# Mutations in a minibinder against a Microcystis LynD/TruD winged helix-turn-helix-like domain-containing protein

Target sequence: MFNQLDWNPAYSIETLEPNTVFFLSERESICFQEPLYYRLVRLIDGQRNLDEIIDILQLEFLQNQEINPNNPNSFAVIINYSLAIQKAIFQLYKQGFLLEKKELLPSNLAILCHHLQVSQSQAFERLS

Starting binder, 77 residues: SDEEVERALAEAREELSPEEREAFEAHLPHFRRYARGILEMLRWFTSDPEERVAILRSYALSGFRRFHRSAARAARQ

The two are predicted to dock like this:
């Protein structure tokens, strides 16, 4: 499904340690207090698919956790974290902050809107 | 639906080695729960049930293989 993920260029993305992410545009400023979003902003670079992103995050998570394969709760921790990562990516995609690289063809207009300091929504209305 | 979940898990199982299948079956209730969570998102993404099953099979395989690698690594200590 997600072969290559990248951020919508209509937004300027700012971070504040430890868990704060801002998506900033002329139309809106949205703040998240989410550890996963903070890590995803730093990890997604237009070169990684969903599986690669999940693999990196899970390796980091397991290095910081005491995981015992003989404990049934360890399996639940691993699989629930994988699901949480996928929900975070899906939500960011659904809200338009995250795109597939093939969808960036419309982003020529988004880049132009940013350059002209015109919202993407306003530009669409004027062009239609 | 539970039908799409069970179909995707059955198809994922067929792509596993015999050793992998044994481990997969031992944790099947967890994979079923995982697959249901993914399916909720896939219903938003596509209305085609065949596409949902194909994607869900891929997620189930990836989820299992991540678990399987982690278990092998921990056993190696």

The target site was mostly helical. The binder's helix 2 lay along the target from F75 to K94 and reached M1 and F2, while helix 3 met target residues including L50, I54, D55 and I78. All structures, gains, losses and neutral results below were computed rather than measured. Each mutant was made from the current lead, initially the starting binder, and compared with it.

## S70→Y

Binder S70, in helix 3, only grazed target L62 and I78. The mutant was predicted to bind better and became the current lead. Tyrosine hydrogen-bonded to target D55 and packed against Q58, L59, L62 and I78, probably filling a largely nonpolar space that serine was too short to reach.

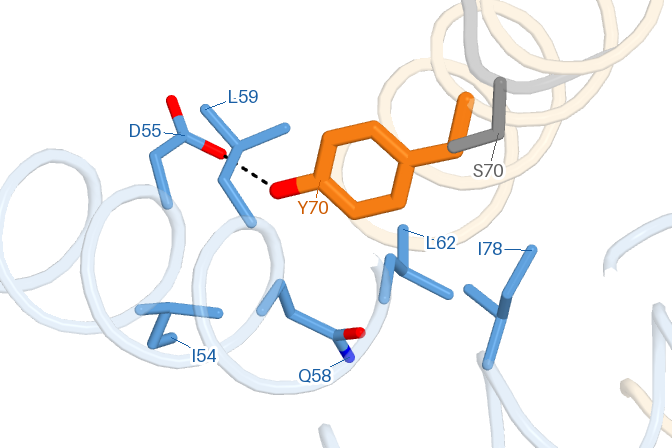
S70→Y near target D55, Q58, L59, L62 and I78, with the old side chain gray, the new one orange and target residues blue. These views use one predicted model apiece and draw its polar contacts as dashes; the text counts only contacts that most of the models share.

## G37→F + F67→I

Binder G37, in helix 2, lay just within reach of target L83 and K87; F67, in helix 3, packed against target F75 and I78. Predicted binding worsened sharply, and the pair was dropped. F37 met target L83, Q86 and K87, and isoleucine 67 met F75, I78 and I79. Binder I38 and M41 lost contact with target Q86, suggesting crowding, but this mutant could not separate the two mutations.

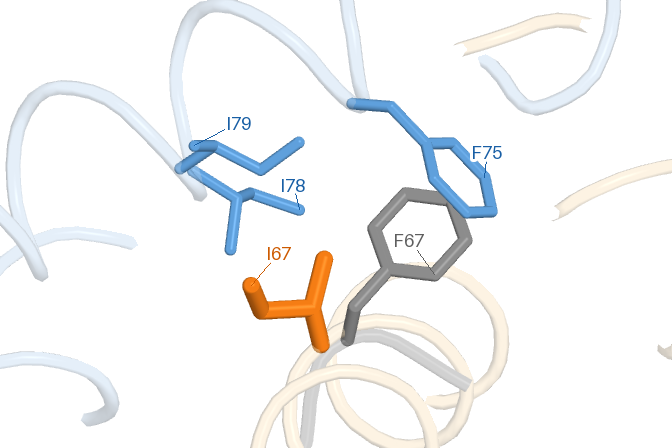
F67→I beside target F75, I78 and I79.

## Y59→H + R73→K

In helix 3, binder Y59 rested on target M1, L50 and Q86, and R73 on target L59. Computed against the current lead, binding was about level, and neither mutation was kept. Both shorter side chains made only glancing contact with those partners, suggesting that this packing contributed little.

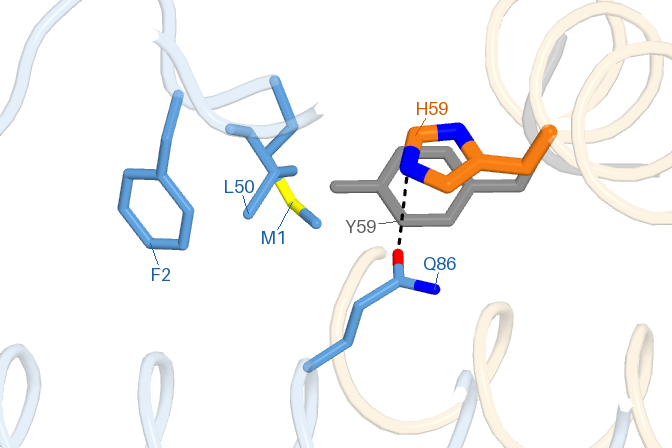
Y59→H beside target M1, F2, L50 and Q86.

## F67→I

Binder F67, packed against target F75 and I78, was now mutated alone. This mutant was expected to bind far worse and was rejected. It could not be placed reliably on the target. A shorter, branched side chain apparently could not replace the flat ring, which may also explain the loss with G37→F + F67→I.

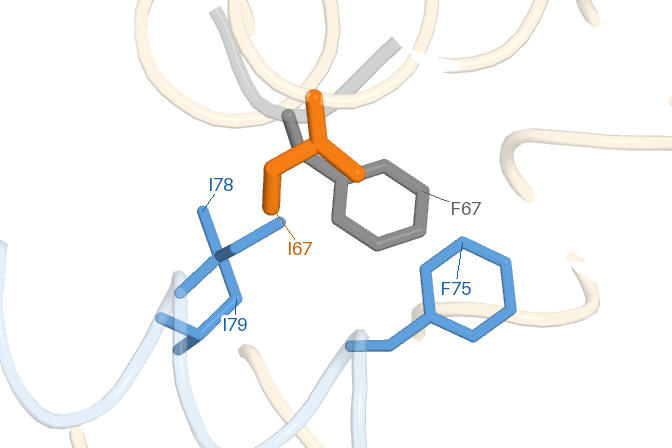
F67→I laid onto the earlier design's pose, beside target F75, I78 and I79.

## F67→Y

The same binder ring, lying on target F75 and I78, received a hydroxyl group. Modelled binding held steady, and F67 was retained. Tyrosine kept both partners, supporting the inference that an aromatic ring was the important feature here.

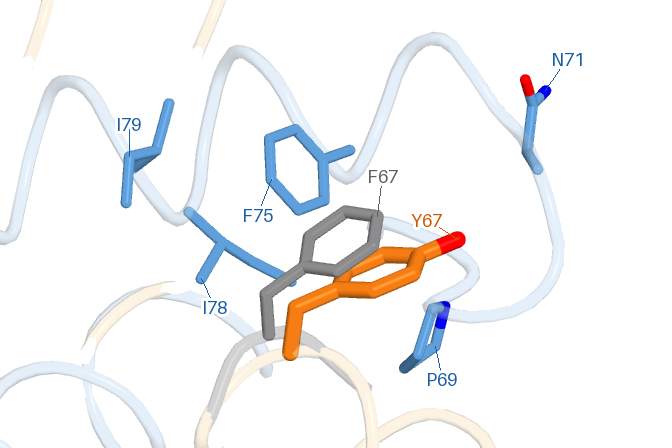
F67→Y near target P69, F75, I78 and I79.

## H30→F + R66→L

Binder H30, in helix 2, touched target A76. R66, in helix 3, formed salt bridges with target D51 and D55 and leaned on I54. The computed effect on binding was strongly negative, so both mutations were discarded. No dependable bound arrangement emerged. Leucine cannot pair with acidic residues, a plausible cause, although F30 may also have contributed.

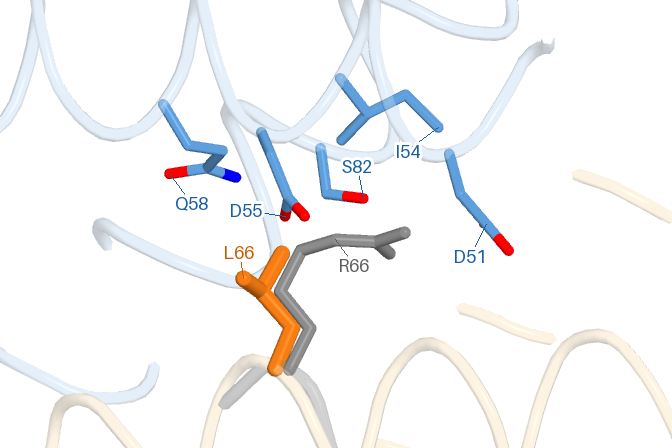
R66→L laid onto the earlier design's pose, beside target D51, I54 and D55.

## M41→Y + R66→G

Binder M41, in helix 2, packed against target Q86, K87 and F90, while R66 paired with target D51 and D55. The mutant was predicted to bind far worse and was not kept. Its position on the target was uncertain. Glycine removes the charge and tends to destabilize helices, and tyrosine may have been too bulky. Both R66 replacements thus accompanied large losses, though neither was tested alone.

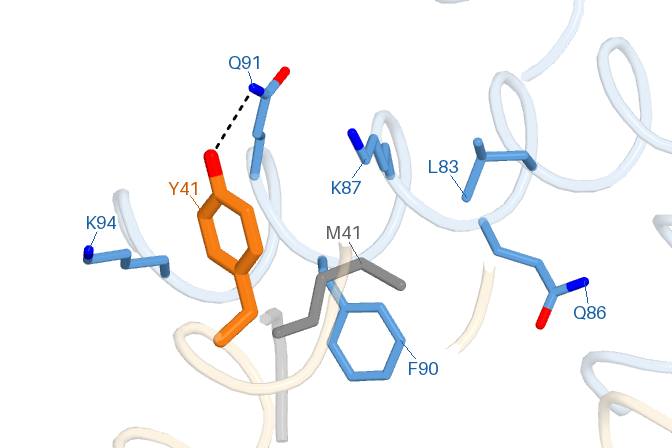
M41→Y near target Q86, K87 and F90.

## Y70→W

Binder Y70 hydrogen-bonded to target D55 and contacted Q58, L59, L62 and I78. Predicted binding was essentially unchanged, and tyrosine stayed. Tryptophan gave up target D55, Q58 and L59, kept L62 and I78, and reached I67 and P69. The new nonpolar packing may have offset the lost contacts.

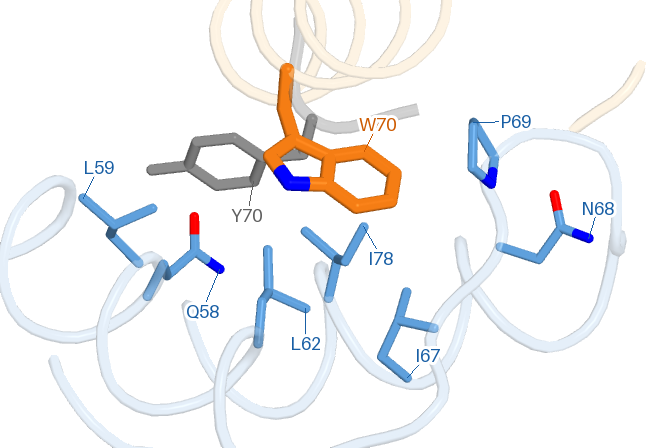
Y70→W among target Q58, L59, L62, I67, P69 and I78.

## I38→K

Binder I38 sat in helix 2 against target L83 and Q86. Relative to the current lead, the computed outcome was a large loss of binding, and I38 was retained. The model gave no trustworthy complex. Lysine probably put a charge where the interface needed close nonpolar packing.

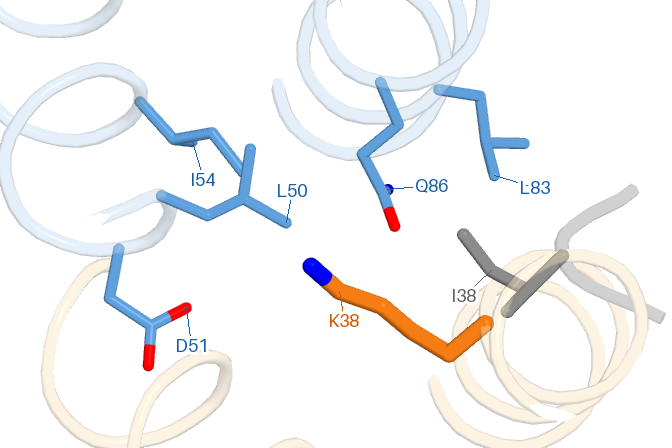
I38→K near target L50, L83 and Q86.

## M41→I + A71→R

Binder M41 lay on target Q86, K87 and F90, and A71, in helix 3, brushed target P69. The double mutant was expected to bind better and became the current lead. I41 touched target M1, K87 and F90, R71 packed against target P69, and binder F45 gained contact with target F90. A compact hydrophobic residue at 41 or longer reach at 71 could each have helped.

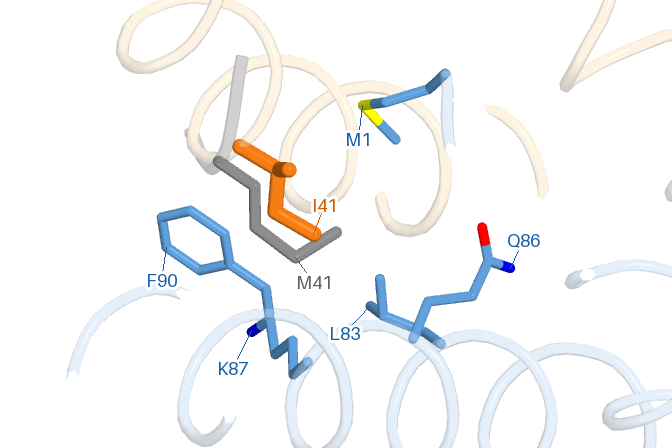
M41→I beside target M1, Q86, K87 and F90.

## L42→I

Binder L42, in helix 2, contacted target M1. Modelled binding improved, and the mutation was carried forward. Isoleucine kept the same partner, while binder I41 gained target Q86 and binder W44 lost target Y93. A subtle repacking was possible, but the contacts did not clearly explain the gain.

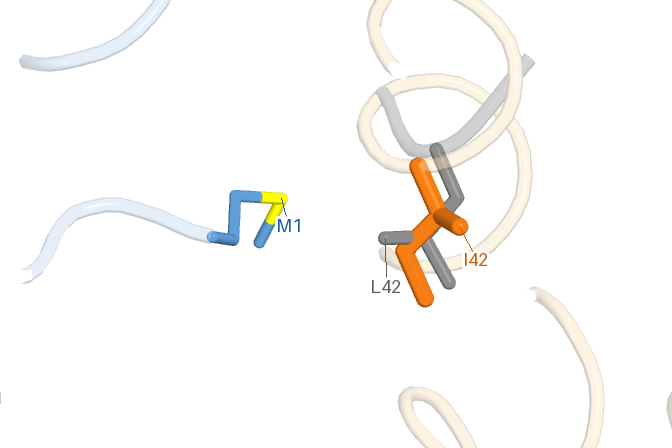
L42→I beside target M1.

## A75→N

Binder A75, near the end of helix 3, made marginal contact with target loop residue N70. The computed effect on binding was neutral, so alanine remained. Asparagine hydrogen-bonded to target N70, but such a peripheral bond probably gained little over bonding to water.

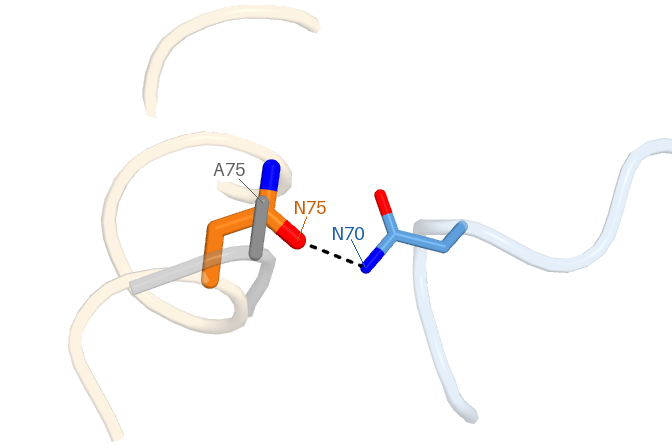
A75→N beside target N70.

## I41→T

Binder I41 packed against target M1, Q86, K87 and F90. The mutant was predicted to bind far worse and was set aside. Threonine retained only target F90; binder W44 lost that residue, and binder R66 lost its salt bridge to target D55. New contacts elsewhere did not compensate. Threonine is branched like isoleucine but smaller and polar, so this position likely needed more hydrophobic bulk.

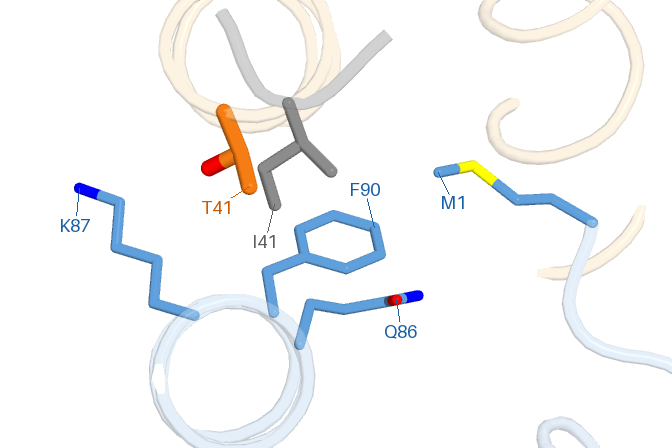
I41→T beside target M1, Q86, K87 and F90.

## Y34→L + Y70→V

Binder Y34, in helix 2, covered target I79, S82 and L83 and hydrogen-bonded to Q86. Binder Y70 bonded to target D55 and packed against Q58, L59, L62, P69 and I78. Predicted binding deteriorated greatly, and both tyrosines were kept. The mutant had no well-defined binding mode. Each mutation removed a ring and a hydroxyl, so either or both could have been responsible.

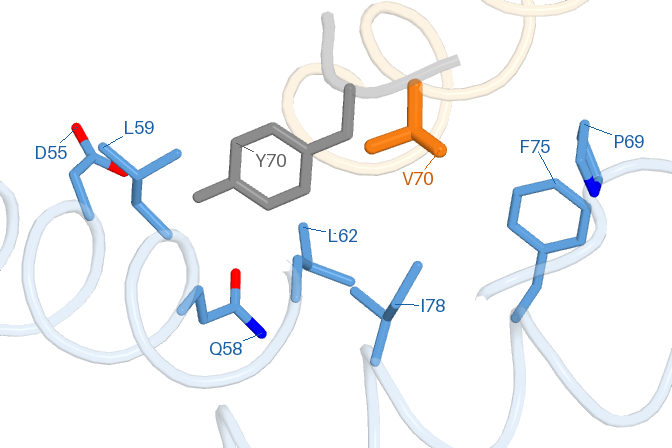
Y70→V near target D55, Q58, L59, L62 and I78.

## G37→I

Binder G37 had only slight contact with target L83. Computed against the current lead, binding fell steeply, and glycine was retained. No reliable complex was obtained. Isoleucine, which branches next to the backbone, may have obstructed the close approach of the helices, consistent with the crowding suspected around binder F37 earlier.

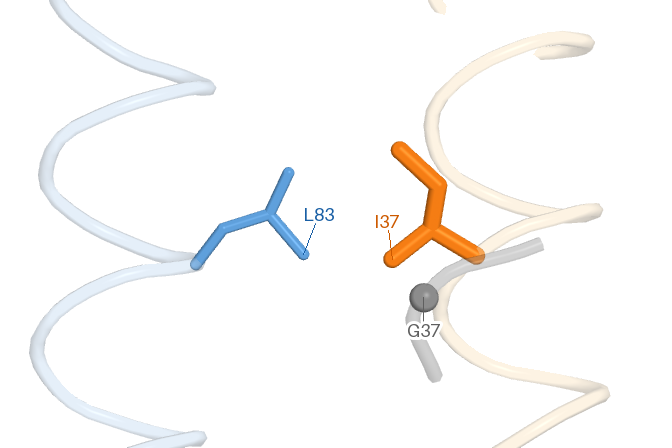
G37→I beside target L83.

## H27→E + W44→Y

At opposite ends of helix 2, binder H27 touched target F75, and W44 touched target F90 and K94. The mutant was expected to bind better and became the current lead. E27 still contacted target F75, while Y44 kept target F90 and K94 and regained Y93. The smaller ring may have fitted this aromatic patch better, but its effect was not isolated from that of E27.

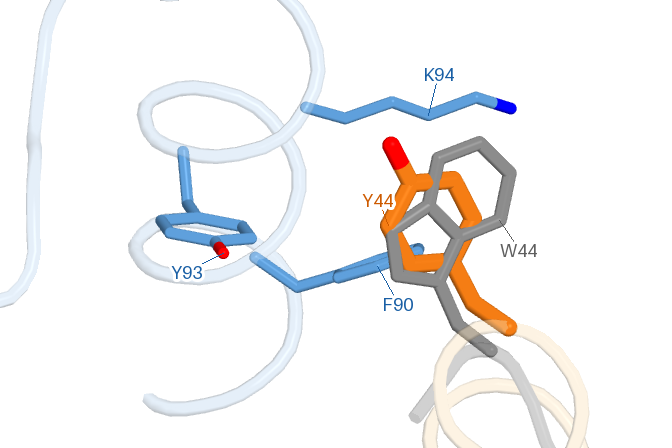
W44→Y beside target F90, Y93 and K94.

## A54→S + Y59→R

In helix 3, binder A54 had no persistent target contact, and Y59 lay against target M1, L50 and Q86. Modelled binding stayed about the same, and neither mutation was adopted. S54 likewise had no steady partner. R59 kept target M1 and L50 and exchanged Q86 for a salt bridge with D51, which binder S62 also hydrogen-bonded. With the earlier histidine mutant, this suggested a tolerant position 59.

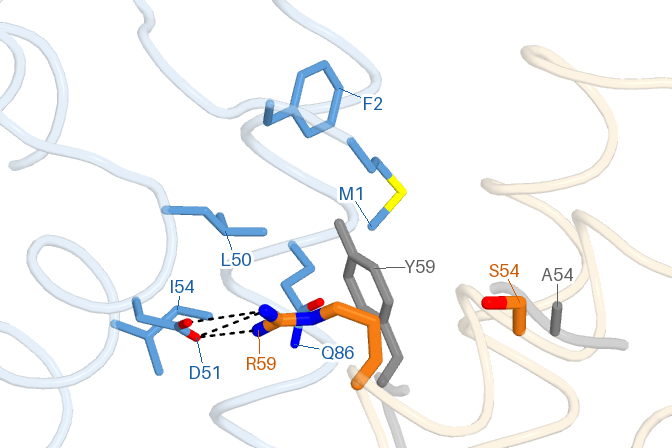
A54→S + Y59→R near target M1, L50, D51 and Q86.

## Final design

The best design carried H27→E + M41→I + L42→I + W44→Y + S70→Y + A71→R. It was predicted to bind far better than the starting binder, with a confidently modelled interface.

Final sequence: SDEEVERALAEAREELSPEEREAFEAELPHFRRYARGILEIIRYFTSDPEERVAILRSYALSGFRRFHRYRARAARQ

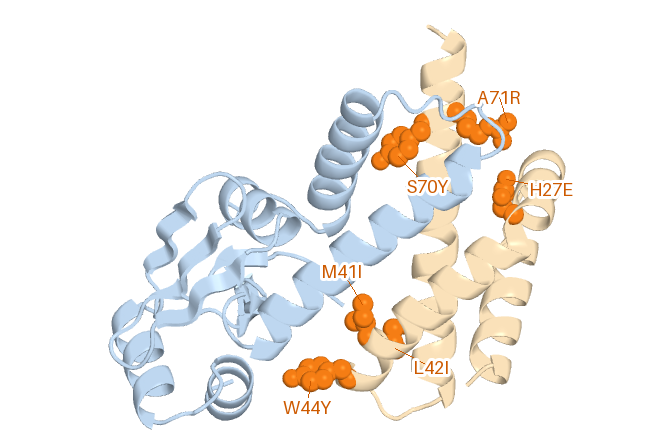
The final complex, with the target pale blue, the binder pale orange and side chains that differ from the start as orange spheres.

## What the predictions favored

Along binder helix 2, the predictions favored nonpolar packing: isoleucine at 38 against target L83 and Q86, at 41 against target M1, Q86, K87 and F90, and at 42 against target M1. Binder Y34 bonded to target Q86, and Y44 and F45 covered target F90 and Y93, although none of these three was tested alone. Binder position 37, facing target L83, was best left as glycine.

On helix 3, they favored phenylalanine or tyrosine at 67 against target F75 and I78, and tyrosine or tryptophan at 70 against target L62 and I78. Arginine at 66, facing target D51 and D55, appeared worth preserving, on evidence from double mutants. Binder positions 54, 59, 73 and 75 tolerated the mutations tried.

The changes to avoid in the binder were lysine at 38, a small polar residue at 41, bulk at 37, loss of the ring at 67 and, less certainly, loss of the charge at 66 or the rings at 34 and 70. Added polar contacts at the edge of the site brought no predicted benefit.